A nanobody against a DUF2147 domain-containing protein from Aquimarina

How does a binder settle onto a surface that is both oily and charged? This site, built largely from strands and loops, mixes nonpolar side chains with many lysines and a few acidic residues. Covering nonpolar groups is generally favorable, whereas taking water away from a charge is costly unless a partner replaces it. All structures and outcomes here are computed predictions, and none comes from an experiment.

The target sequence is: MKNILLIISLFVYSVATAQKSTDNFEGNWKMEEGFIVHIDKEEKIFRGTIVKKNKVILENIAFENNQWTATLIKPKDGKKVNCTLLLEGQKLKVIVKKGFVSKTLTWSKQL

The starting nanobody sequence is: EVQLVESGGGLVQAGGSLRLSCVASGIDISDLFLAWYRQPPGNERDWVATIFDDDAKYADSVKGRFTVSRDNAKNTLYLQMNSLEPEDTATYYCWDLFWLIWGQGTLVTVSS

The two are predicted to dock like this:
């Protein structure tokens, strides 16, 4: 039980809300871990940056096949992984899959 | 390949202190965005503390009592836990936010 790694079991099945090409990710999003990601849109391209660190962590945000895809950039070493973005009200889910394992980061809209 | 191993847990009376360690192998700890999480018995995982560069963030429930730090030469992340309360009883995990890796956890039990 203690090794169940409930973190994996906490990836939440997304409510059946269709993604839209008009979804707007702009704003300040608070990570559970206390840092804030600012997403802005420049020339129709969204980009996410950790506030006060000036580090880009989300780029190549695009709507393809009824999904939002993006590149997540690890802040310390610059390595890139593909992810899916899902906007659910005041929550932004960043879904990272590697093989049969997935992890969902949930960021909350900051007002 | 990449592994995180937590240690330092144990049984302690309320008001006591413990220092937890998270040793990384297969990667430099300076390349990770590491955080401490805890899972109380029968409950969901809670975030505890995060360190990024020299900037540390804490959950409100542990502010002023817990200190996160790292020693890059030892490839180790630390959690110094002071003024422990029974509510701090949990299995503690270190976890890299962006890499799908986490440790097996170390159990902390705080008796009243």
């Amino acid at each position: 039980m203690k090794n169940i790694l409930l973190i994996i079991s906490l990836f939440v099945y997304s409510v059946a809300t269709a993604q839209k090409s008009t979804d707007n990710f702009e704003g300040n999003w608070k990570m559970e871990e206390g840092f804030i990601v600012h997403i802005d849109k420049e020339e129709k391209i969204f980009r996410g940056t950790i506030v006060k660190k000036n580090k880009v962590i989300l780029e190549n945000i695009a709507f393809e096949n009824n999904q939002w895809t993006a590149t997540l950039i690890k802040p310390k070493d610059g390595k890139k992984v593909n992810c899916t973005l899902l906007l659910e009200g005041q929550k932004l889910k960043v879904i990272v899959k590697k093989g049969f394992v997935s992890k969902t980061l949930t960021w909350s809209k900051q007002l | 390949e990449v592994q995180l191993v937590e240690s330092g847990g144990g049984l302690v009376q309320a008001g006591g202190s413990l220092r937890l360690s998270c040793v990384a192998s297969g990667i430099d700890i300076s390349d990770l965005f590491l955080a401490w999480y805890r899972q109380p018995p029968g409950n969901e995982r809670d975030w505890v503390a995060t360190i990024f560069d020299d900037d540390a963030k804490y959950a409100d429930s542990v502010k002023g009592r817990f200190t996160v730090s790292r020693d890059n030469a030892k490839n180790t992340l630390y959690l110094q836990m002071n003024s422990l309360e029974p509510e701090d009883t949990a299995t503690y995990y270190c976890w890299d936010l962006f890499w799908l890796i986490w440790g097996q956890g170390t159990l902390v039990t705080v008796s009243s």

Residues are numbered sequentially along each chain, without an antibody numbering scheme. Mutations are always in the binder, and each variant is compared with the parent, the best design up to that point.

1. What does L97F do in CDR3, where the leucine rests against the target's E33? The mutation is predicted to be beneficial, and the variant becomes the parent. The phenylalanine reaches the target's M31, I57, L72, L105 and W107, a nonpolar patch on the strands. Covering this patch with a larger side chain probably outweighs the loss of a salt bridge between the binder's D96 and the target's K74.

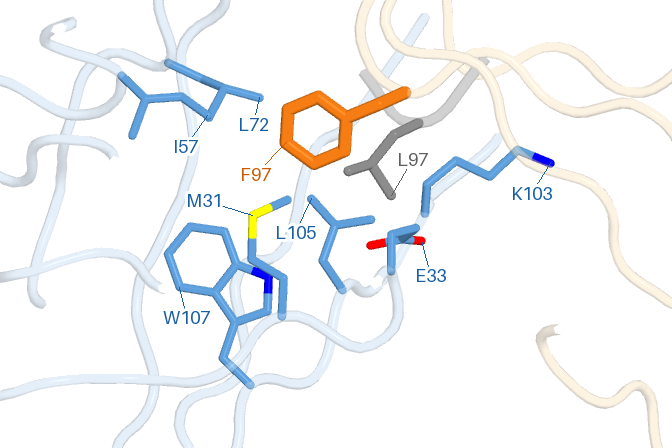
L97F near the target's M31, I57, L72, L105 and W107, with the old side chain in gray, the new one in orange and target residues in blue. Each close-up shows one of several predicted models, with close polar atoms joined by dashes; the description keeps to bonds found in a majority of the models.

2. How does W99E fare, given that this CDR3 tryptophan makes a backbone hydrogen bond to the target's K98? The variant is predicted to bind far better and takes over as parent. The glutamate keeps that bond and adds salt bridges to the target's K74 and K98, suggesting that an acid suits these lysines better than a large ring does. In CDR1, the binder's D28 and L32 also pick up contacts with the target's K76.

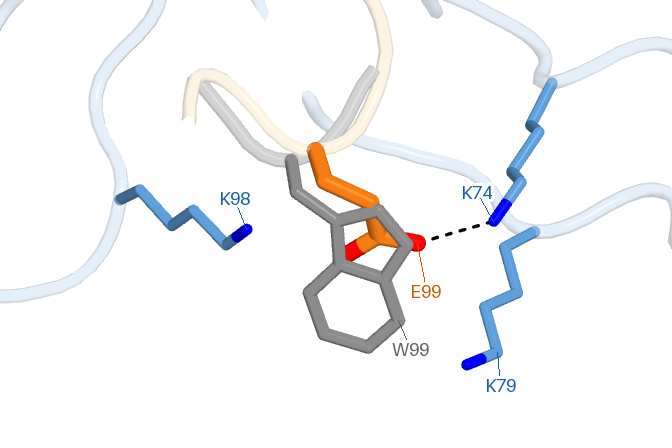
W99E among the target's K74, K79 and K98.

3. What follows from F52Y in CDR2, where the phenylalanine lies against the target's F35, I50, K53, K55 and P75? The mutation is predicted to be neutral, so the parent stays. Tyrosine retains the target's F35, I50 and K53 but no longer touches K55 or P75. The shared aromatic ring seems to do the useful work, with no net return from the hydroxyl.

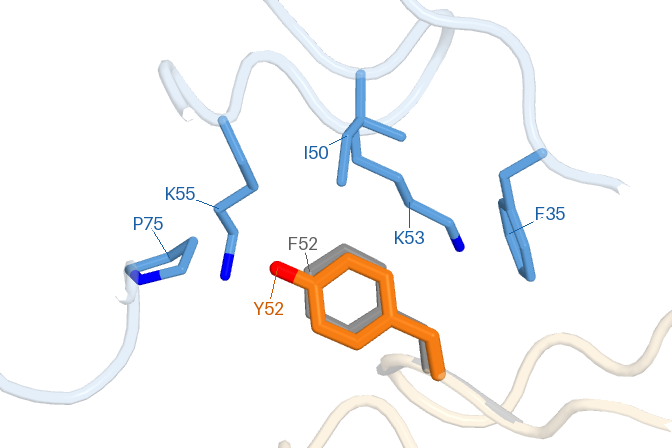
F52Y beside the target's F35, I50, K53, K55 and P75.

4. What happens when F52P replaces that same ring and L100Q replaces a CDR3 leucine touching the target's V96 and K103? The pair is predicted to be severely damaging and is dropped. The complex cannot be placed reliably, so there are no new contacts to interpret. Proline removes the ring and constrains the backbone, while glutamine puts a polar group in place of a nonpolar one. Either or both could be responsible.

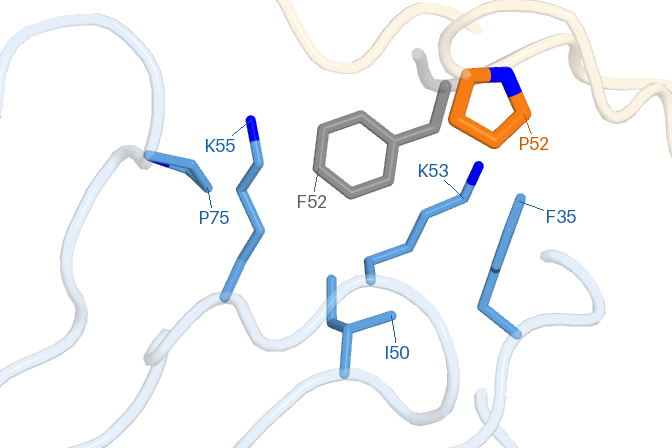
F52P, with the variant superimposed on the parent's pose, near the target's F35, I50, K53, K55 and P75.

5. What is the effect of L32Y, at a CDR1 leucine that leans on the target's K76? This variant is predicted to bind worse and is set aside. The tyrosine touches and hydrogen-bonds to the target's K74 instead. The binder's D28 and S30 lose bonds to the target's K76, although the binder's D31 gains a salt bridge there. The bulkier side chain may shift the loop into a less favorable arrangement.

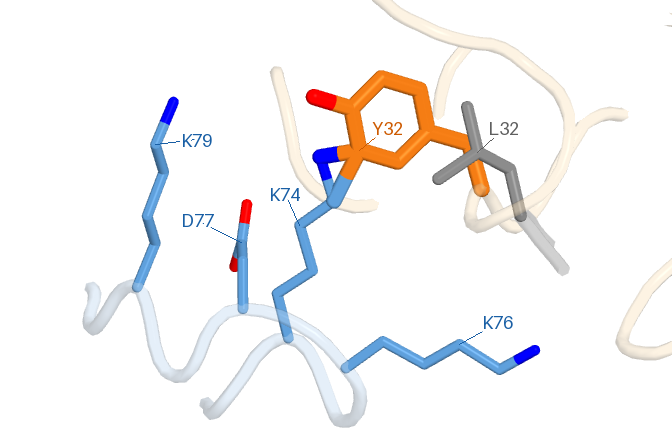
L32Y near the target's K74, K76, D77 and K79.

6. How does F33M compare, when the CDR1 phenylalanine contacts the target's M31, E33 and F35? The exchange is predicted to be tolerated, without a gain that would displace the parent. Methionine still meets the target's M31 and F35, though not E33. A flexible nonpolar chain apparently covers these two residues about as well as the ring does.

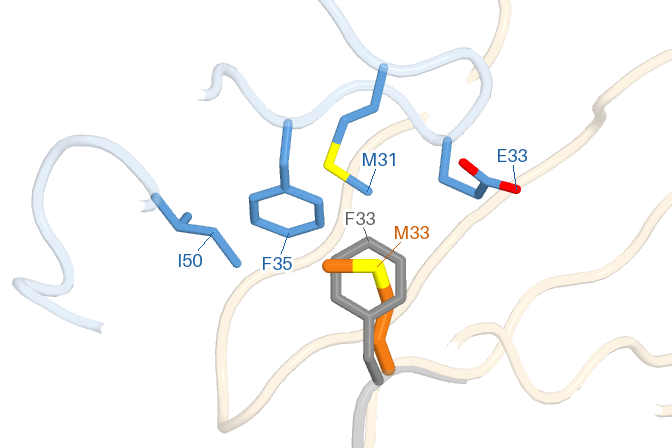
F33M beside the target's M31, E33, F35 and I50.

7. What about F33H at that position together with F98N, at a CDR3 ring lying across the target's I57, L72, I73, K74 and P75? The combination is predicted to be strongly deleterious and is not kept. Histidine holds on to the target's M31 and E33 but loses F35. Asparagine touches the target's K74 and K76 and hydrogen-bonds to the K76 backbone, leaving the nonpolar residues behind. Lost nonpolar packing is a plausible cause, but the blame cannot be divided between the mutations.

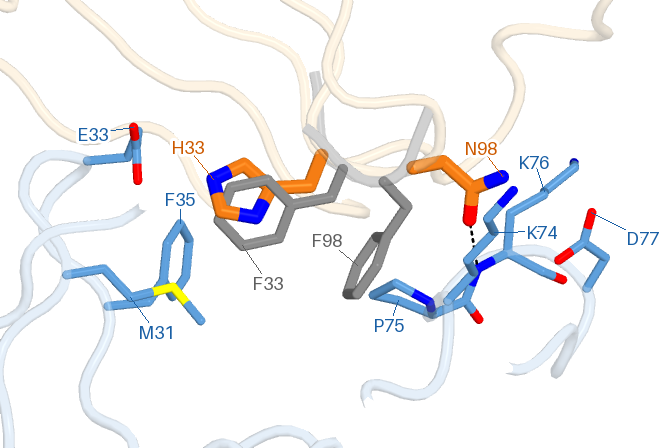
F98N and F33H with the target's M31, E33, F35, K74, P75 and K76.

8. What comes of D55E in CDR2, where the aspartate touches the target's F35 and forms a salt bridge with its K53? Predicted binding is about the same, and the parent remains. Glutamate makes the same contacts. The target's lysine is long and flexible, so it can probably meet an acid of either length.

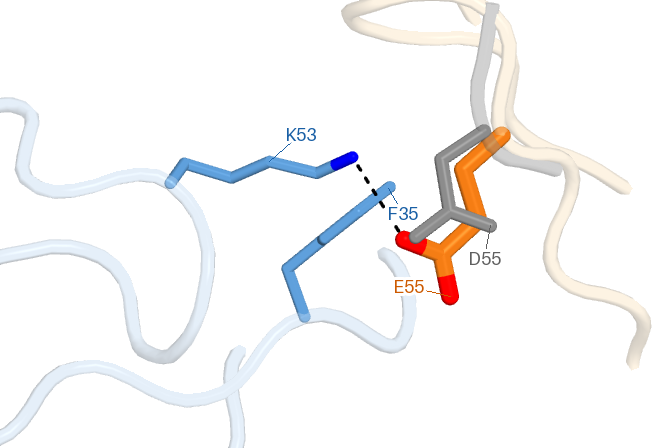
D55E next to the target's F35 and K53.

9. What does I29V do to a CDR1 position that only grazes the target's K76? The mutation is predicted to be deleterious and is discarded. Valine has no lasting contact with the target, and the binder's D28 and S30 lose bonds to the target's K76. The isoleucine may therefore act indirectly, supporting the loop shape that presents its neighbors.

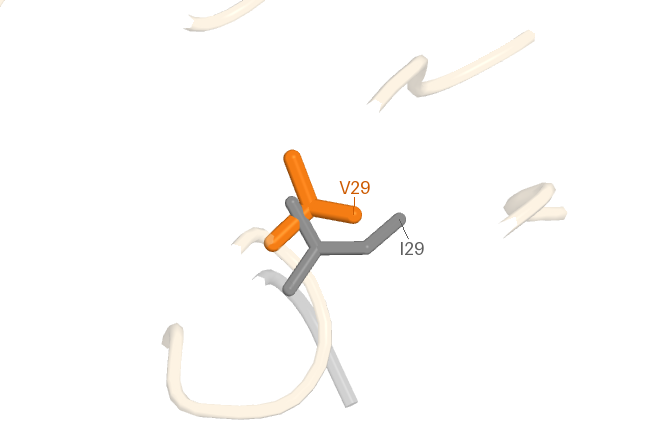
I29V, with no target residue near enough to be drawn.

10. What is the result of F97G, at the CDR3 ring that sits on the target's M31, E33 and L105 in the current parent? Binding is predicted to be much worse, so phenylalanine stays. Glycine merely brushes the target's E33, K103 and L105, and CDR1 loses bonds to the target's K76. Removing the side chain likely leaves the nonpolar patch poorly covered and may also loosen CDR3.

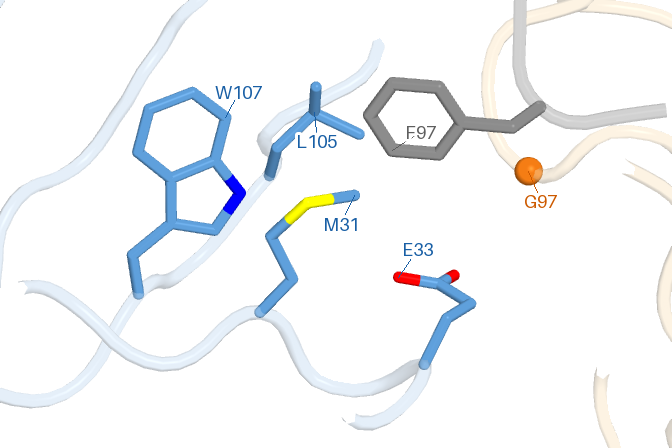
F97G near the target's M31, E33, L105 and W107.

11. How does I29V, at the position grazing the target's K76, behave alongside K57L, at a CDR2 lysine touching the target's G34 and F35? Together they are predicted to bind worse, and the parent is unchanged. Leucine keeps the lysine's contacts, while valine again stays clear of the target and the binder's D28 loses its bonds to the target's K76. Because I29V alone has a similar outcome, it could account for the decline without any harm from K57L.

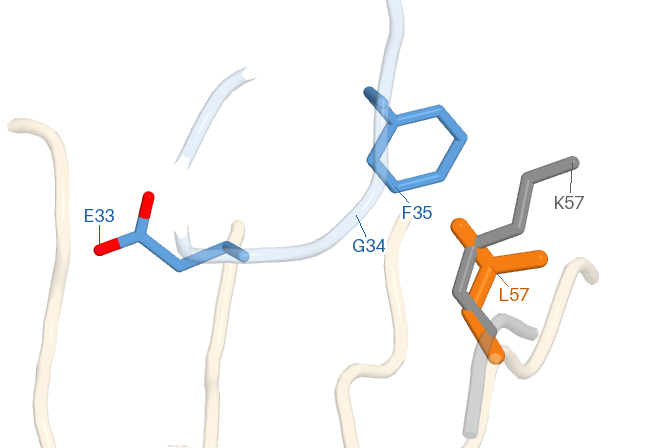
K57L beside the target's E33, G34 and F35.

12. Where does F97W lead, enlarging the ring that rests on the target's M31, E33 and L105? It is predicted to be damaging and is not carried forward. Tryptophan reaches the target's M31, I57, L72 and L105, but the binder's D28 and L32 lose contacts with the target's K76, and the binder's F33 leaves the target's E33. The larger ring may fit only by displacing other parts of the interface. With leucine and glycine also less favored, phenylalanine appears to be the best size match.

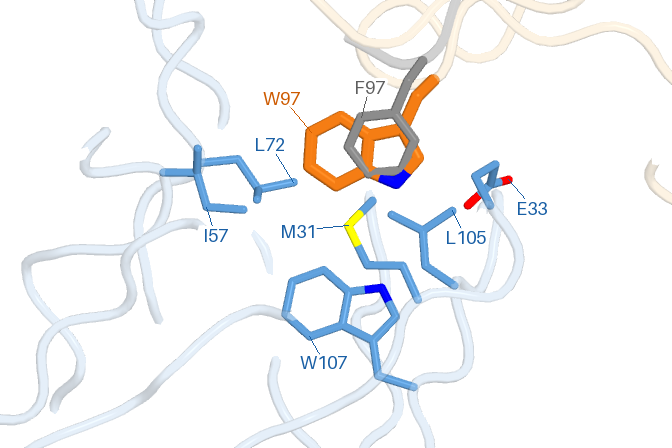
F97W among the target's M31, E33, I57, L72, L105 and W107.

13. What does F52L make of the CDR2 ring's place against the target's F35, I50, K53, K55 and P75? The prediction is for weaker binding, and the variant is dropped. Leucine touches the target's F35, I50 and K53, just as the neutral tyrosine does, so these contacts alone do not explain the difference. A flat ring may fill the space better, and here CDR1 also loses backbone hydrogen bonds to the target's K76.

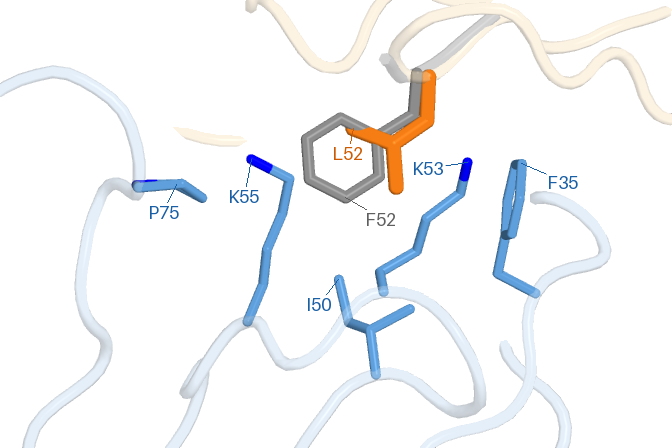
F52L near the target's F35, I50, K53, K55 and P75.

14. What do D53E and K57L do together in CDR2, where the aspartate pairs with the target's K55 and the lysine touches the target's G34 and F35? The pair is predicted to be advantageous, and both mutations enter the new parent. The longer glutamate forms salt bridges with the target's K53 as well as K55. Leucine keeps the contacts with the target's G34 and F35 while removing a positive charge near a lysine-rich surface. Either could help, and neither is tried alone.

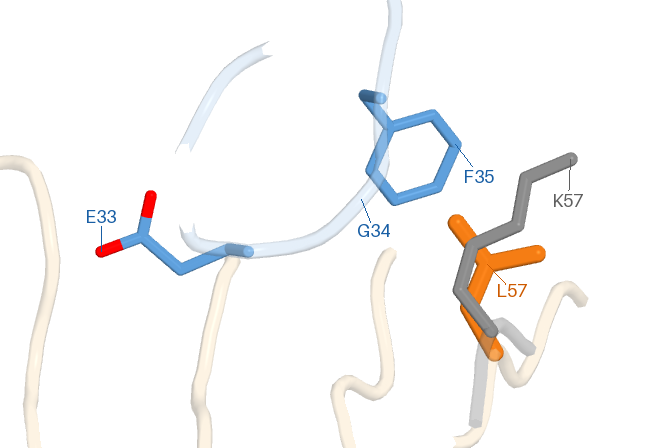
K57L with the target's E33, G34 and F35.

15. How does F33Y play out, adding a hydroxyl to the CDR1 ring that contacts the target's M31, E33 and F35? This mutation is predicted to be strongly deleterious, so the parent stands. Tyrosine touches the same residues, which leaves the size of the effect unexplained, although the binder's D28 and L32 lose contacts with the target's K76. Since methionine is tolerated, one possibility is that this position has little room for a polar group.

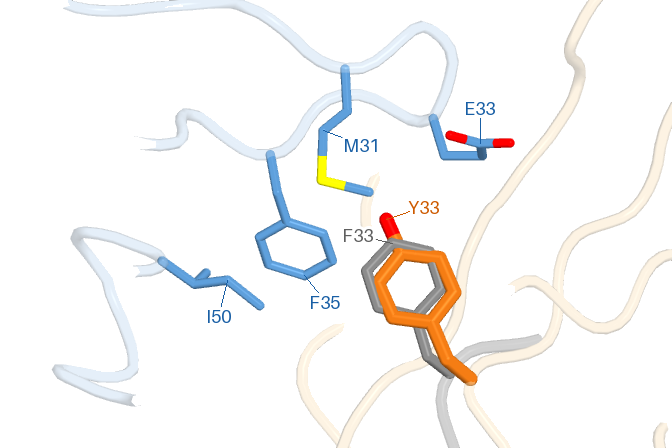
F33Y against the target's M31, E33, F35 and I50.

16. What happens with L32F, at the CDR1 leucine resting on the target's K76? The variant is predicted to bind far worse and is set aside. Phenylalanine finds no stable contact with the target, and the binder's D28 and S30 lose bonds to the target's K76. The binder's D31 also comes close to the target's D77, bringing negative charges together. As with tyrosine, an aromatic ring here seems to disturb the loop.

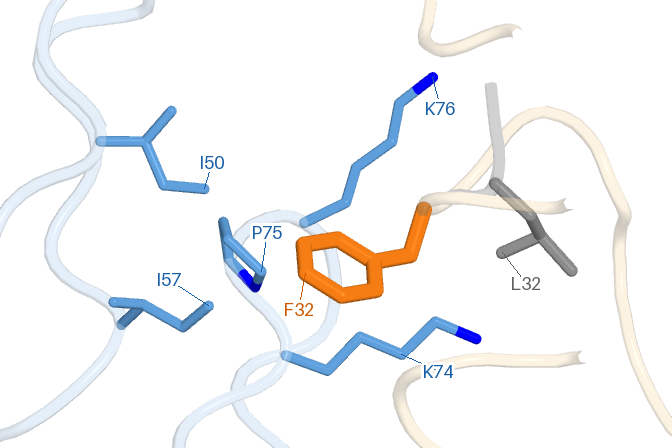
L32F near the target's I50, I57, K74, P75 and K76.

17. What do F98W and E99R do in CDR3, where the phenylalanine spans the target's I57, L72, I73, K74 and P75 and the glutamate now pairs with the target's K74, K79 and K98? A large loss of binding is predicted, and neither mutation is kept. Tryptophan retains those contacts except L72. Arginine keeps the backbone hydrogen bond to the target's K98 but forfeits the salt bridges and sets a positive charge beside the target's K74. Charge reversal is a likely contributor, though its effect cannot be separated from that of the tryptophan.

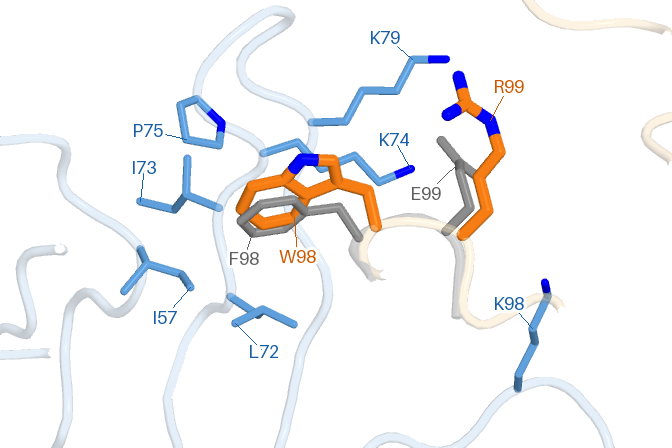
F98W and E99R with the target's I57, L72, I73, K74, P75, K79 and K98.

18. What does F98Y do on its own, at the ring covering the target's I57, L72, I73, K74 and P75? It is predicted to be neutral, leaving the parent in place. Tyrosine lies instead against the target's K74, K76, D77 and K79, with hydrogen bonds to the target's D77 and a backbone hydrogen bond to K74. These polar contacts may roughly offset the lost nonpolar packing.

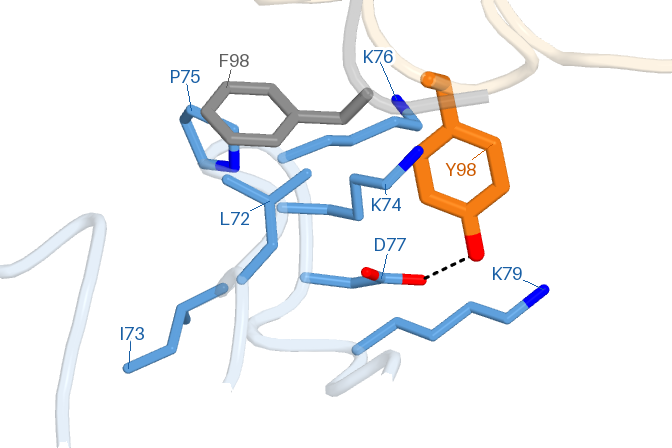
F98Y beside the target's L72, I73, K74, P75, K76, D77 and K79.

The best design overall is variant 14, carrying D53E, K57L, L97F and W99E. It is predicted to bind far better than the starting nanobody, and its interface is modelled with confidence.

Its sequence is: EVQLVESGGGLVQAGGSLRLSCVASGIDISDLFLAWYRQPPGNERDWVATIFEDDALYADSVKGRFTVSRDNAKNTLYLQMNSLEPEDTATYYCWDFFELIWGQGTLVTVSS

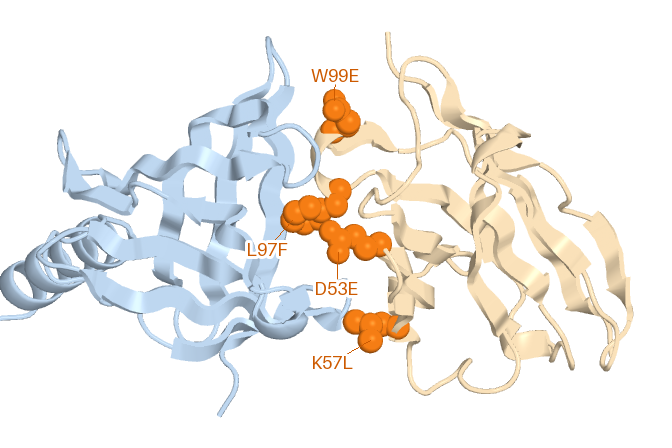
The whole final complex, with the target in pale blue, the binder in pale orange and the side chains that differ from the start as orange spheres.

What, then, does this target want from a binder? The predictions favor nonpolar contacts bordered by acids. In CDR3, they favor phenylalanine at binder position 97, over the target's M31 and L105, and glutamate at 99, among the target's K74, K79 and K98. Position 98 accepts phenylalanine or tyrosine, and the binder's L100 rests on the target's V96 and K103. Around the target's F35, they favor phenylalanine or methionine at binder position 33 and phenylalanine or tyrosine at 52. Acids at binder positions 53 to 55 meet the target's K52, K53 and K55, with E53 and L57 supported only as a pair. The binder's Y37, T50 and W95 hydrogen-bond to the target's E33, though no variant tests them.

In CDR1, the predictions favor keeping I29 and L32, which appear to help the binder's D28 and S30 engage the target's K76. They disfavor valine at binder position 29, aromatic rings at 32, tyrosine at 33, leucine at 52, and glycine or tryptophan at 97. Proline at 52, glutamine at 100, histidine at 33, asparagine or tryptophan at 98 and arginine at 99 also call for caution, although each is seen only within a pair predicted to be damaging.